Designing a minibinder for lambda Cro

The target is the regulatory protein Cro from Escherichia phage lambda.

Target sequence: MEQRITLKDYAMRFGQTKTAKDLGVYQSAINKAIHAGRKIFLTINADGSVYAEEVKPFPSNKKTTA

Starting binder sequence: SEEEKRLVKEAVIIFLKRILGLSEREARRLVNKYDDKIDEYFAMGFMMNDVASFILYYIAEDLGIDTDPHEEMDRYFEKLASILEELQ

In silico complex, binder last:
């Protein structure tokens, strides 16, 4: 019922202009994020609204013993 | 399709000449540089407007234009979409 979809796949289906409108961002932000290969996922709610989450590595550095 | 590819290439060439002031020769050179990328984006399933926007992004980087998300870059995408609509 609820669908989780990558930003790239959402934009392919609906276009970057609508994707930007649905997320409240610049179209250039959508274009750049897809170009950079950012790991962004959209959740499509039952009412048709969407929100986005980005997966980023953690931790960025491994702890070392001094 | 071949027709969609032709329209995308023509729209980007017109944009580079009309909006960015490049010569016909430079505009064609830059668009032809990304000929394979156009094919890749269509194969992924992107629509003409989005393919054109991706190609303009690559070319903007080549030209040293600020491609960070901002209002002027969005205006470029809007003008490109208008040109593509005129060709259809």
């Amino acid at each position: 019922m609820e669908q989780r979809i990558t930003l790239k796949d959402y934009a392919m289906r609906f276009g970057q202009t609508k994707t930007a409108k649905d997320l409240g961002v610049y179209q250039s932000a959508i274009n750049k994020a897809i170009h950079a290969g950012r790991k962004i996922f959209l959740t499509i709610n039952a009412d048709g609204s969407v929100y986005a989450e980005e997966v980023k590595p953690f931790p960025s550095n491994k702890k070392t013993t001094a | 399709s071949e027709e969609e590819k032709r329209l995308v290439k023509e729209a980007v060439i017109i944009f580079l000449k009309r909006i960015l002031g490049l010569s016909e020769r430079e505009a064609r050179r830059l668009v032809n540089k990304y000929d394979d990328k156009i094919d890749e984006y269509f194969a992924m399933g992107f629509m003409m407007n989005d393919v054109a926007s991706f190609i303009l992004y690559y070319i903007a980087e080549d030209l040293g234009i600020d491609t960070d998300p901002h209002e002027e870059m969005d205006r470029y995408f809007e003008k490109l979409a208008s040109i593509l609509e005129e060709l259809q």

All structures and binding effects described here are computed predictions, not laboratory measurements.

Q: What does Glu10Arg/Tyr58Met do to the starting binder?

A: It is predicted to be probably damaging. Binder position 10 makes no steady contact with Cro either way, and Met58 rests against Cro's His35 as the tyrosine did. Nearby contacts shift, with binder Tyr41 reaching His35 and binder Tyr57 leaving it, but no clear cause emerges. The starting design remains the current lead, the one each variant is built on and compared with until another beats it.

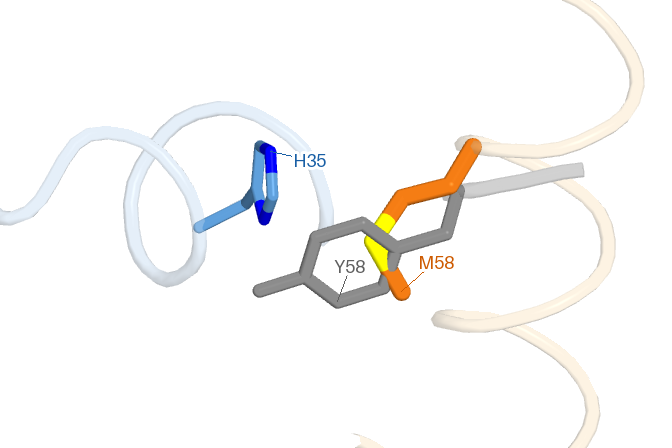
Tyr58Met beside Cro's His35, with the old side chain in gray, the new one in orange and target residues in blue. Dashes in these pictures mark polar contacts in a single prediction; the discussion ignores those that don't recur across predictions.

Q: How does Phe54Ser/Tyr58Asn, in the binder's third helix, fare?

A: It is predicted to be tolerated, and the current lead stays. Phe54 packed against Cro's Asn31 and Ile34, whereas serine hydrogen-bonds to Cro's Asn31 and His35. Asn58 loses hold of His35, but binder Tyr41 and Phe46 now lean on it. These new contacts may offset the loss of the rings.

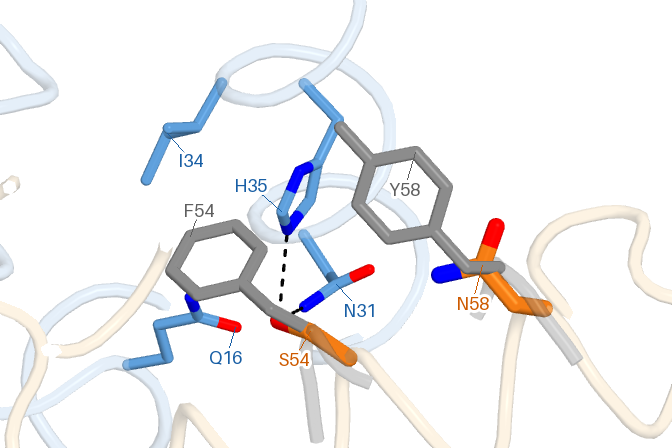
Phe54Ser/Tyr58Asn with Cro's Gln16, Asn31, Ile34 and His35.

Q: What happens with Met44Glu/Phe54Leu?

A: The modelled interaction gets slightly stronger, and this variant becomes the current lead. Met44, in the second helix, only grazed Cro's Met12, while the negatively charged glutamate forms a salt bridge with Cro's Lys8. Leu54 preserves the packing against Cro's Asn31 and Ile34. The charge pair is a plausible source of the gain, though the substitutions are not separated here.

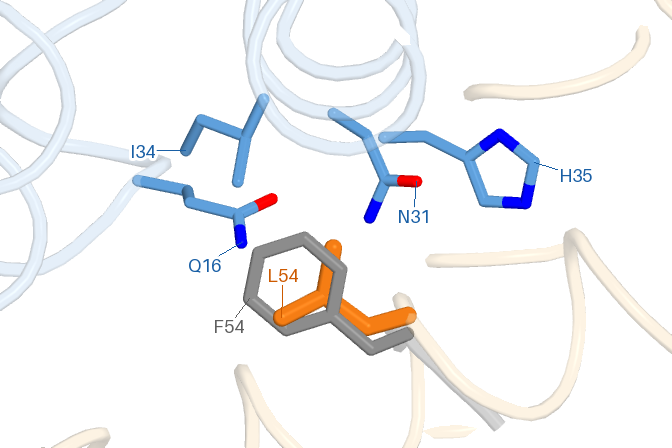
Phe54Leu among Cro's Gln16, Asn31, Ile34 and His35.

Q: What is the effect of Tyr57Ile/Ala60Val/His70Gly?

A: It probably comes out behind in the prediction and is set aside. Tyr57, in the third helix, lay across Cro's Asn31, Lys32 and His35, but isoleucine hardly reaches Asn31. In the fourth helix, Gly70 keeps a backbone hydrogen bond to Cro's Ser28 while giving up histidine's packing against Cro's Tyr26, Ser28 and Ala29. Position 60 has no steady contact, so the changes at 57 and 70 seem the likelier cost.

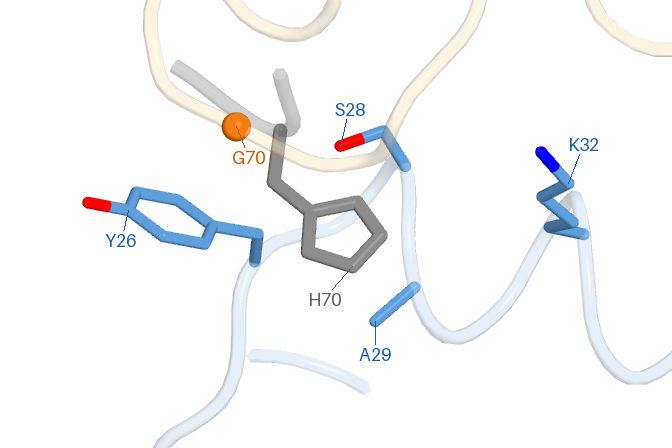
His70Gly near Cro's Tyr26, Ser28, Ala29 and Lys32.

Q: Where does Phe46Leu/His70Asp land?

A: It scores below the current lead. Phe46, in a binder loop, nestled against Cro's Lys8, Met12 and Ile34, and the smaller leucine only brushes Lys8 and Met12. Asp70 retains just the backbone hydrogen bond to Cro's Ser28. Both sites lose contact, and either could be responsible.

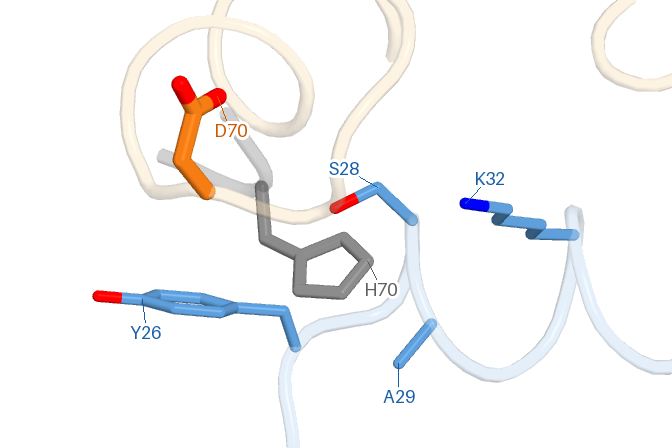
His70Asp with Cro's Tyr26, Ser28, Ala29 and Lys32.

Q: What about Asp74Ile/Phe77Ala in the fourth helix?

A: This pair is predicted to be severely damaging, and the binder can no longer be placed reliably on Cro. Asp74 hydrogen-bonded to the backbone of Cro's Gln27 and Ser28 and to the Ser28 side chain, which isoleucine's hydrocarbon cannot do. Phe77 covered Cro's Gln27, Ser28 and Asn31, a span too wide for alanine. Either loss might explain the drop.

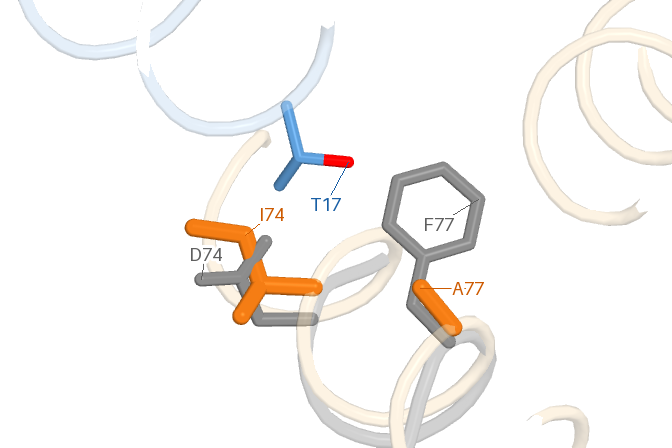
Asp74Ile/Phe77Ala with Cro's Thr17, the old binder laid onto the new pose.

Q: How does the third helix take Asp50Gln/Tyr57Asp?

A: The modelled interaction gets much weaker, with no trustworthy arrangement of the complex. Asp50 sat against Cro's Gly15 and Gln16 and hydrogen-bonded to the Gln16 backbone, a fit that the longer, neutral glutamine may not reproduce. Aspartate at 57 also puts a charge where a broad ring lay. The effects cannot be told apart.

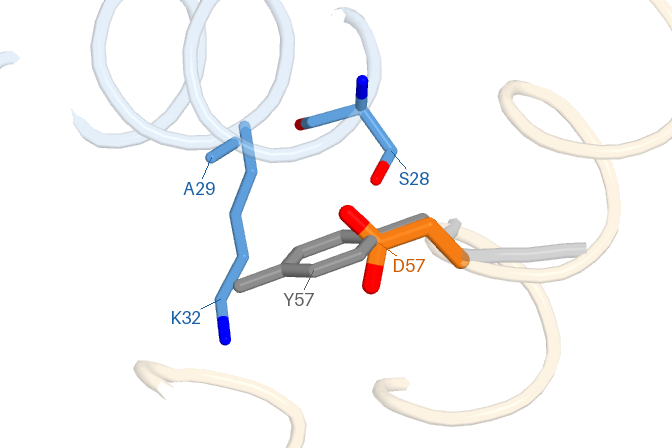
Tyr57Asp with Cro's Ser28, Ala29 and Lys32, the old binder superimposed on the new pose.

Q: What comes of Tyr57Arg/Tyr58Met?

A: It is computed to be highly unfavorable, and the binder's position becomes uncertain. The tyrosines together covered Cro's Asn31, Lys32 and His35. Met58 maintained its contact in the first variant, so suspicion falls on Arg57, whose positive charge could repel Lys32.

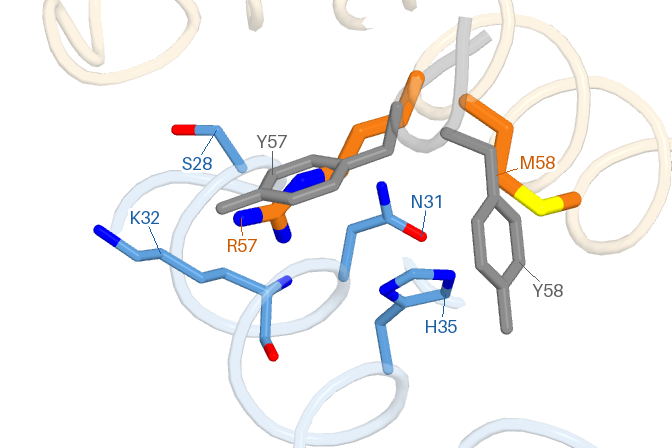
Tyr57Arg/Tyr58Met alongside Cro's Ser28, Asn31, Lys32 and His35.

Q: How does Glu44Gln/Leu54Phe/Tyr58Leu compare?

A: It scores about level with the current lead and is not adopted. Gln44 replaces the salt bridge to Cro's Lys8 with a hydrogen bond, Phe54 still meets Cro's Asn31 and Ile34, and Leu58 still meets Cro's His35. Each residue does roughly its predecessor's job, which may be why so little changes.

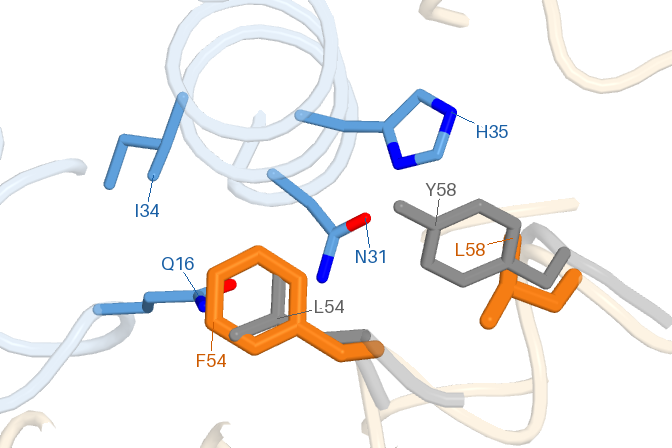
Leu54Phe/Tyr58Leu facing Cro's Gln16, Asn31, Ile34 and His35.

Q: What follows from Asp50Ser/Asp74His?

A: The variant comes out far behind in the prediction, without a dependable binding geometry. Both aspartates hydrogen-bonded to Cro's backbone, Asp50 at Gln16 and Asp74 at Gln27 and Ser28. A short carboxylate suits exposed backbone NH groups, and serine or histidine may be a poor stand-in.

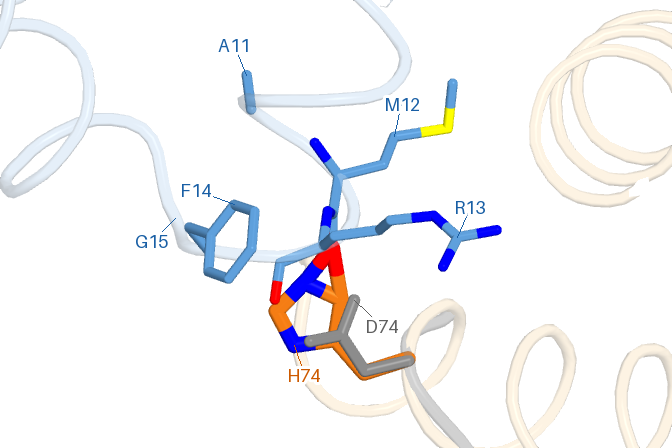
Asp74His with Cro's Ala11 through Gly15, the old binder overlaid on the new pose.

Q: What does Phe46Leu/Ser53Asp/His70Asp do?

A: It is predicted to be tolerated, leaving the current lead in place. Leu46 touches only Cro's Met12, and Asp53 trades serine's hydrogen bonding with Cro's Asn31 for a bond to Cro's Gln27. Asp70 now lies against Cro's Tyr26 and Ser28 and forms a salt bridge with Cro's Lys32. Phe46Leu/His70Asp was unfavorable by itself, so Ser53Asp appears to compensate, perhaps by shifting how the binder sits.

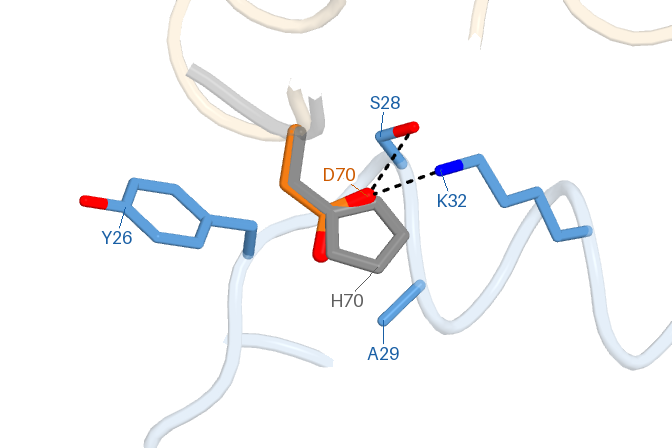
His70Asp beside Cro's Tyr26, Ser28, Ala29 and Lys32.

Q: How does the binder loop respond to Phe46Tyr/Met47Tyr?

A: The modelled interaction is essentially unchanged, and neither substitution is kept. Tyr46 holds on to Cro's Lys8 and Met12 but not Ile34. Met47 touched Cro's Phe14 and Gly15, whereas Tyr47 touches Cro's Arg13 and Gly15 and hydrogen-bonds to the Arg13 backbone. Gains and losses seem to cancel.

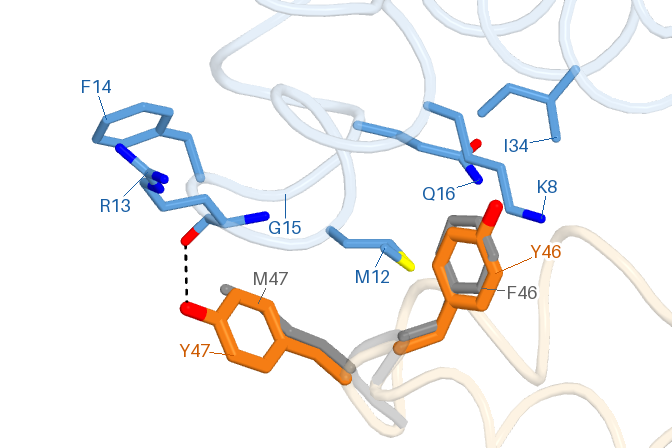
Phe46Tyr/Met47Tyr with Cro's Lys8, Met12 through Gln16, and Ile34.

Q: What is the result of Glu2Met/Pro69Ala?

A: It is predicted to be advantageous and becomes the current lead. Neither position 2, in the first helix, nor position 69, in the loop before the fourth, contacts Cro steadily just before or after this change. The contacts do not explain the gain.

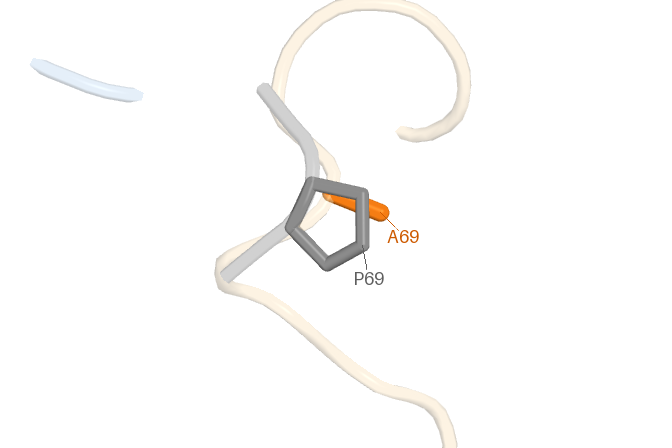
Pro69Ala, with no Cro residue close enough to be drawn.

Q: Where does Ile19Glu/Tyr57Gly stand?

A: It comes out even in the prediction and is not carried forward. Position 19 makes no steady contact with Cro. Gly57 gives up tyrosine's packing against Cro's Asn31, Lys32 and His35, while binder Thr67 gains a hydrogen bond to Lys32. Despite its broad contact, the ring appears dispensable.

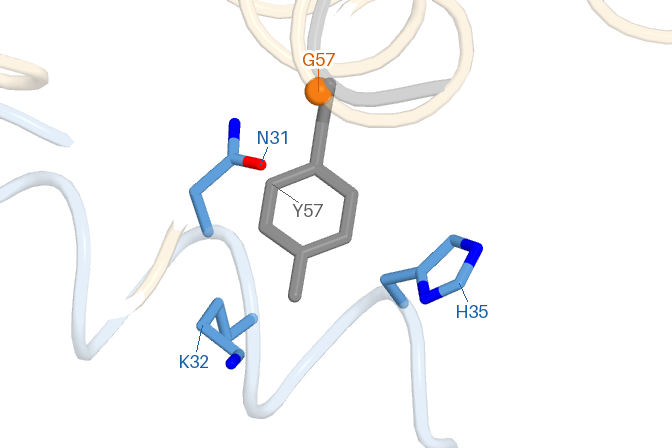
Tyr57Gly opposite Cro's Asn31, Lys32 and His35.

Q: How does Leu54Ser/Asp74Arg turn out?

A: It is computed to be strongly unfavorable, leaving no reliable placement on Cro. Leu54 rested on Cro's Asn31 and Ile34, but serine there was tolerated in an earlier variant, which points toward position 74. Arginine is long and positive, and its side chain cannot accept hydrogen bonds from the backbone of Cro's Gln27 and Ser28 as aspartate can.

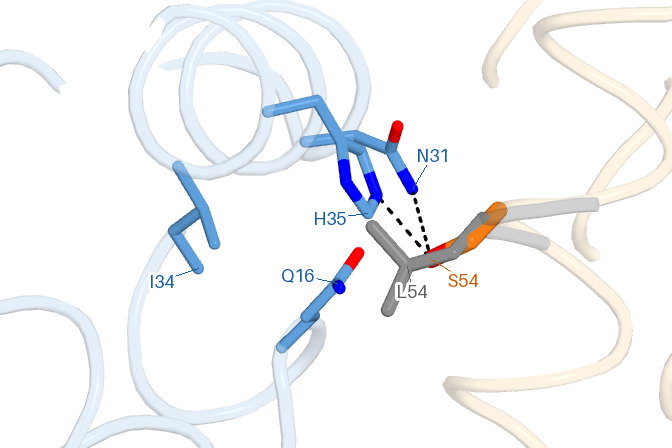
Leu54Ser with Cro's Gln16, Asn31, Ile34 and His35.

Q: And Glu44Met/Tyr57Ile?

A: This variant scores far below the current lead, and no convincing complex emerges. Methionine cannot form the salt bridge to Cro's Lys8, and isoleucine replaces the ring beside Cro's Asn31, Lys32 and His35. Since glycine was tolerated at 57, the lost polar link to Lys8 or an awkward fit of the branched isoleucine seems a likelier cause than the missing ring.

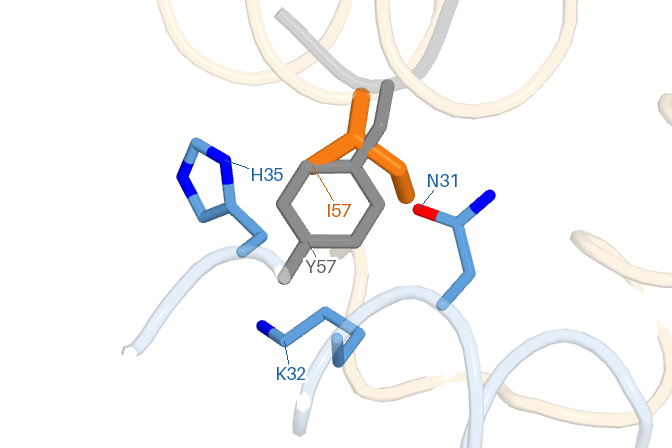
Tyr57Ile next to Cro's Asn31, Lys32 and His35.

Q: What happens with Glu10Arg/Tyr57Gly/Tyr58Met?

A: It comes out far ahead in the prediction and becomes the current lead. Position 10 still has no steady contact, Gly57 only skims Cro's Asn31 and His35 where the tyrosine packed, and Met58 stays against His35. Elsewhere, binder Asp50 gains hydrogen bonds to Cro's Gln16, and binder Phe46 exchanges Cro's Ile34 for Ala11. None of these substitutions brought a gain in its earlier combinations, so their effect seems to depend on context. Removing both bulky rings may let the third helix settle more snugly against Cro.

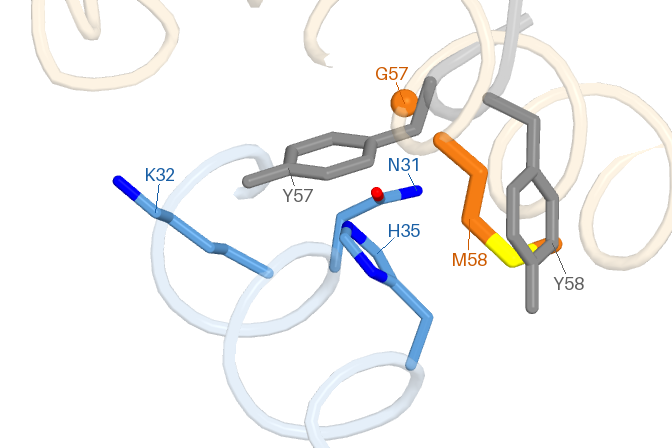
Tyr57Gly/Tyr58Met with Cro's Asn31, Lys32 and His35.

Q: What is the effect of Glu44Met/Met58Tyr?

A: The modelled interaction gets far weaker, so the current lead stays. Met44 lies against Cro's Lys8 and Met12 but forfeits the salt bridge, and Tyr58 touches Cro's His35 as the methionine did. Binder Asp50 and Ser53 also lose hydrogen bonding to Cro's Gln16, and Ser53 some to Cro's Asn31. Both variants that restore Met44 fall sharply, suggesting that Lys8 prefers a polar partner, although the returning ring at 58 may share the blame.

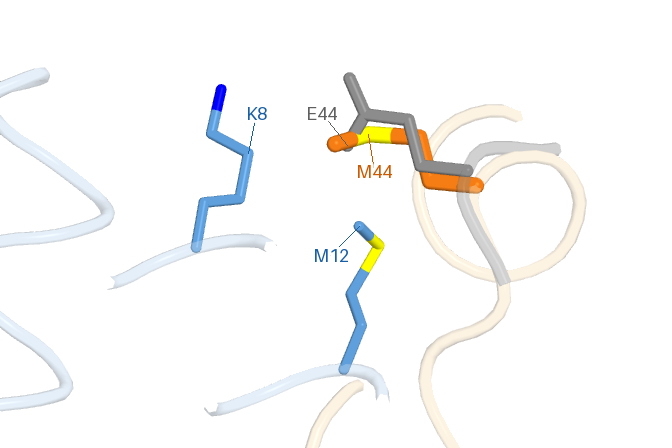
Glu44Met beside Cro's Lys8 and Met12.

Q: How does Ser53Gln/Glu71Trp fare?

A: It is predicted to be damaging and is not kept. Ser53, in the third helix, hydrogen-bonded to Cro's Gln16 and Asn31. The longer glutamine reaches Cro's Gln27 instead, keeping only the backbone bond to Asn31. In the fourth helix, Glu71 leaned on Cro's Tyr26, which tryptophan scarcely meets despite its size. Either change could account for the decline.

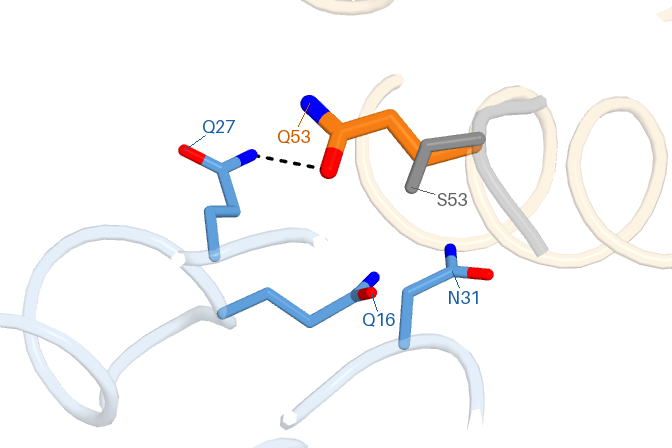
Ser53Gln among Cro's Gln16, Gln27 and Asn31.

The best design overall is the lead established by Glu10Arg/Tyr57Gly/Tyr58Met. Relative to the starting binder it carries Glu2Met/Glu10Arg/Met44Glu/Phe54Leu/Tyr57Gly/Tyr58Met/Pro69Ala. It scores far above the start, and its interface is predicted with confidence.

Final binder sequence: SMEEKRLVKRAVIIFLKRILGLSEREARRLVNKYDDKIDEYFAEGFMMNDVASLILGMIAEDLGIDTDAHEEMDRYFEKLASILEELQ

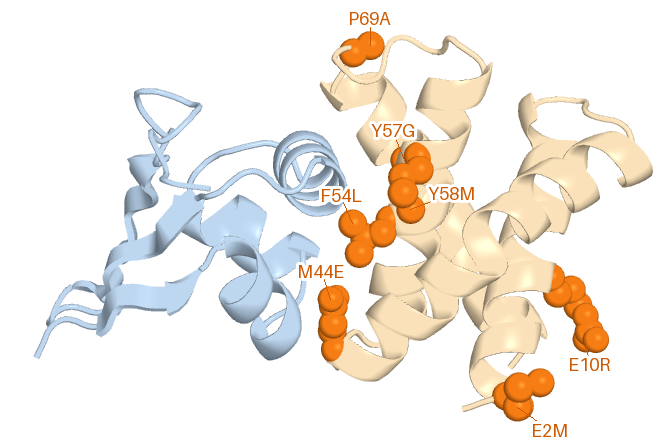
The whole final complex, with Cro in pale blue, the binder in pale orange and the side chains that differ from the start as orange spheres.

The predictions favor a binder anchored by two aspartates, Asp50 at the backbone of Cro's Gln16 and Asp74 at the backbone of Cro's Gln27 and Ser28. Every variant that replaces either falls far behind, though always with a second substitution present. Cro's lysines are met by acidic side chains, binder Glu44 at Lys8 and binder Asp68 at Lys32, and a hydrogen-bonding glutamine also appears acceptable at 44. A short polar residue suits binder position 53, where serine links Cro's Gln16 and Asn31.

Around these polar contacts, the favored design uses rings: Phe46 against Cro's Lys8, Ala11 and Met12, His70 against Cro's Tyr26, Ser28 and Ala29, and Phe77 against Cro's Gln27, Ser28 and Asn31. Opposite Cro's Asn31, Ile34 and His35, the predictions prefer a slimmer helix face of Leu54, Gly57 and Met58, with the last two best taken together, alongside Arg10.

The predictions argue against replacing either anchoring aspartate or putting methionine at binder position 44. More tentatively, since none was tried alone, they also discourage arginine, aspartate or isoleucine at 57, glutamine at 53, tryptophan at 71, and cutting back the rings at 70 and 77 to glycine or alanine.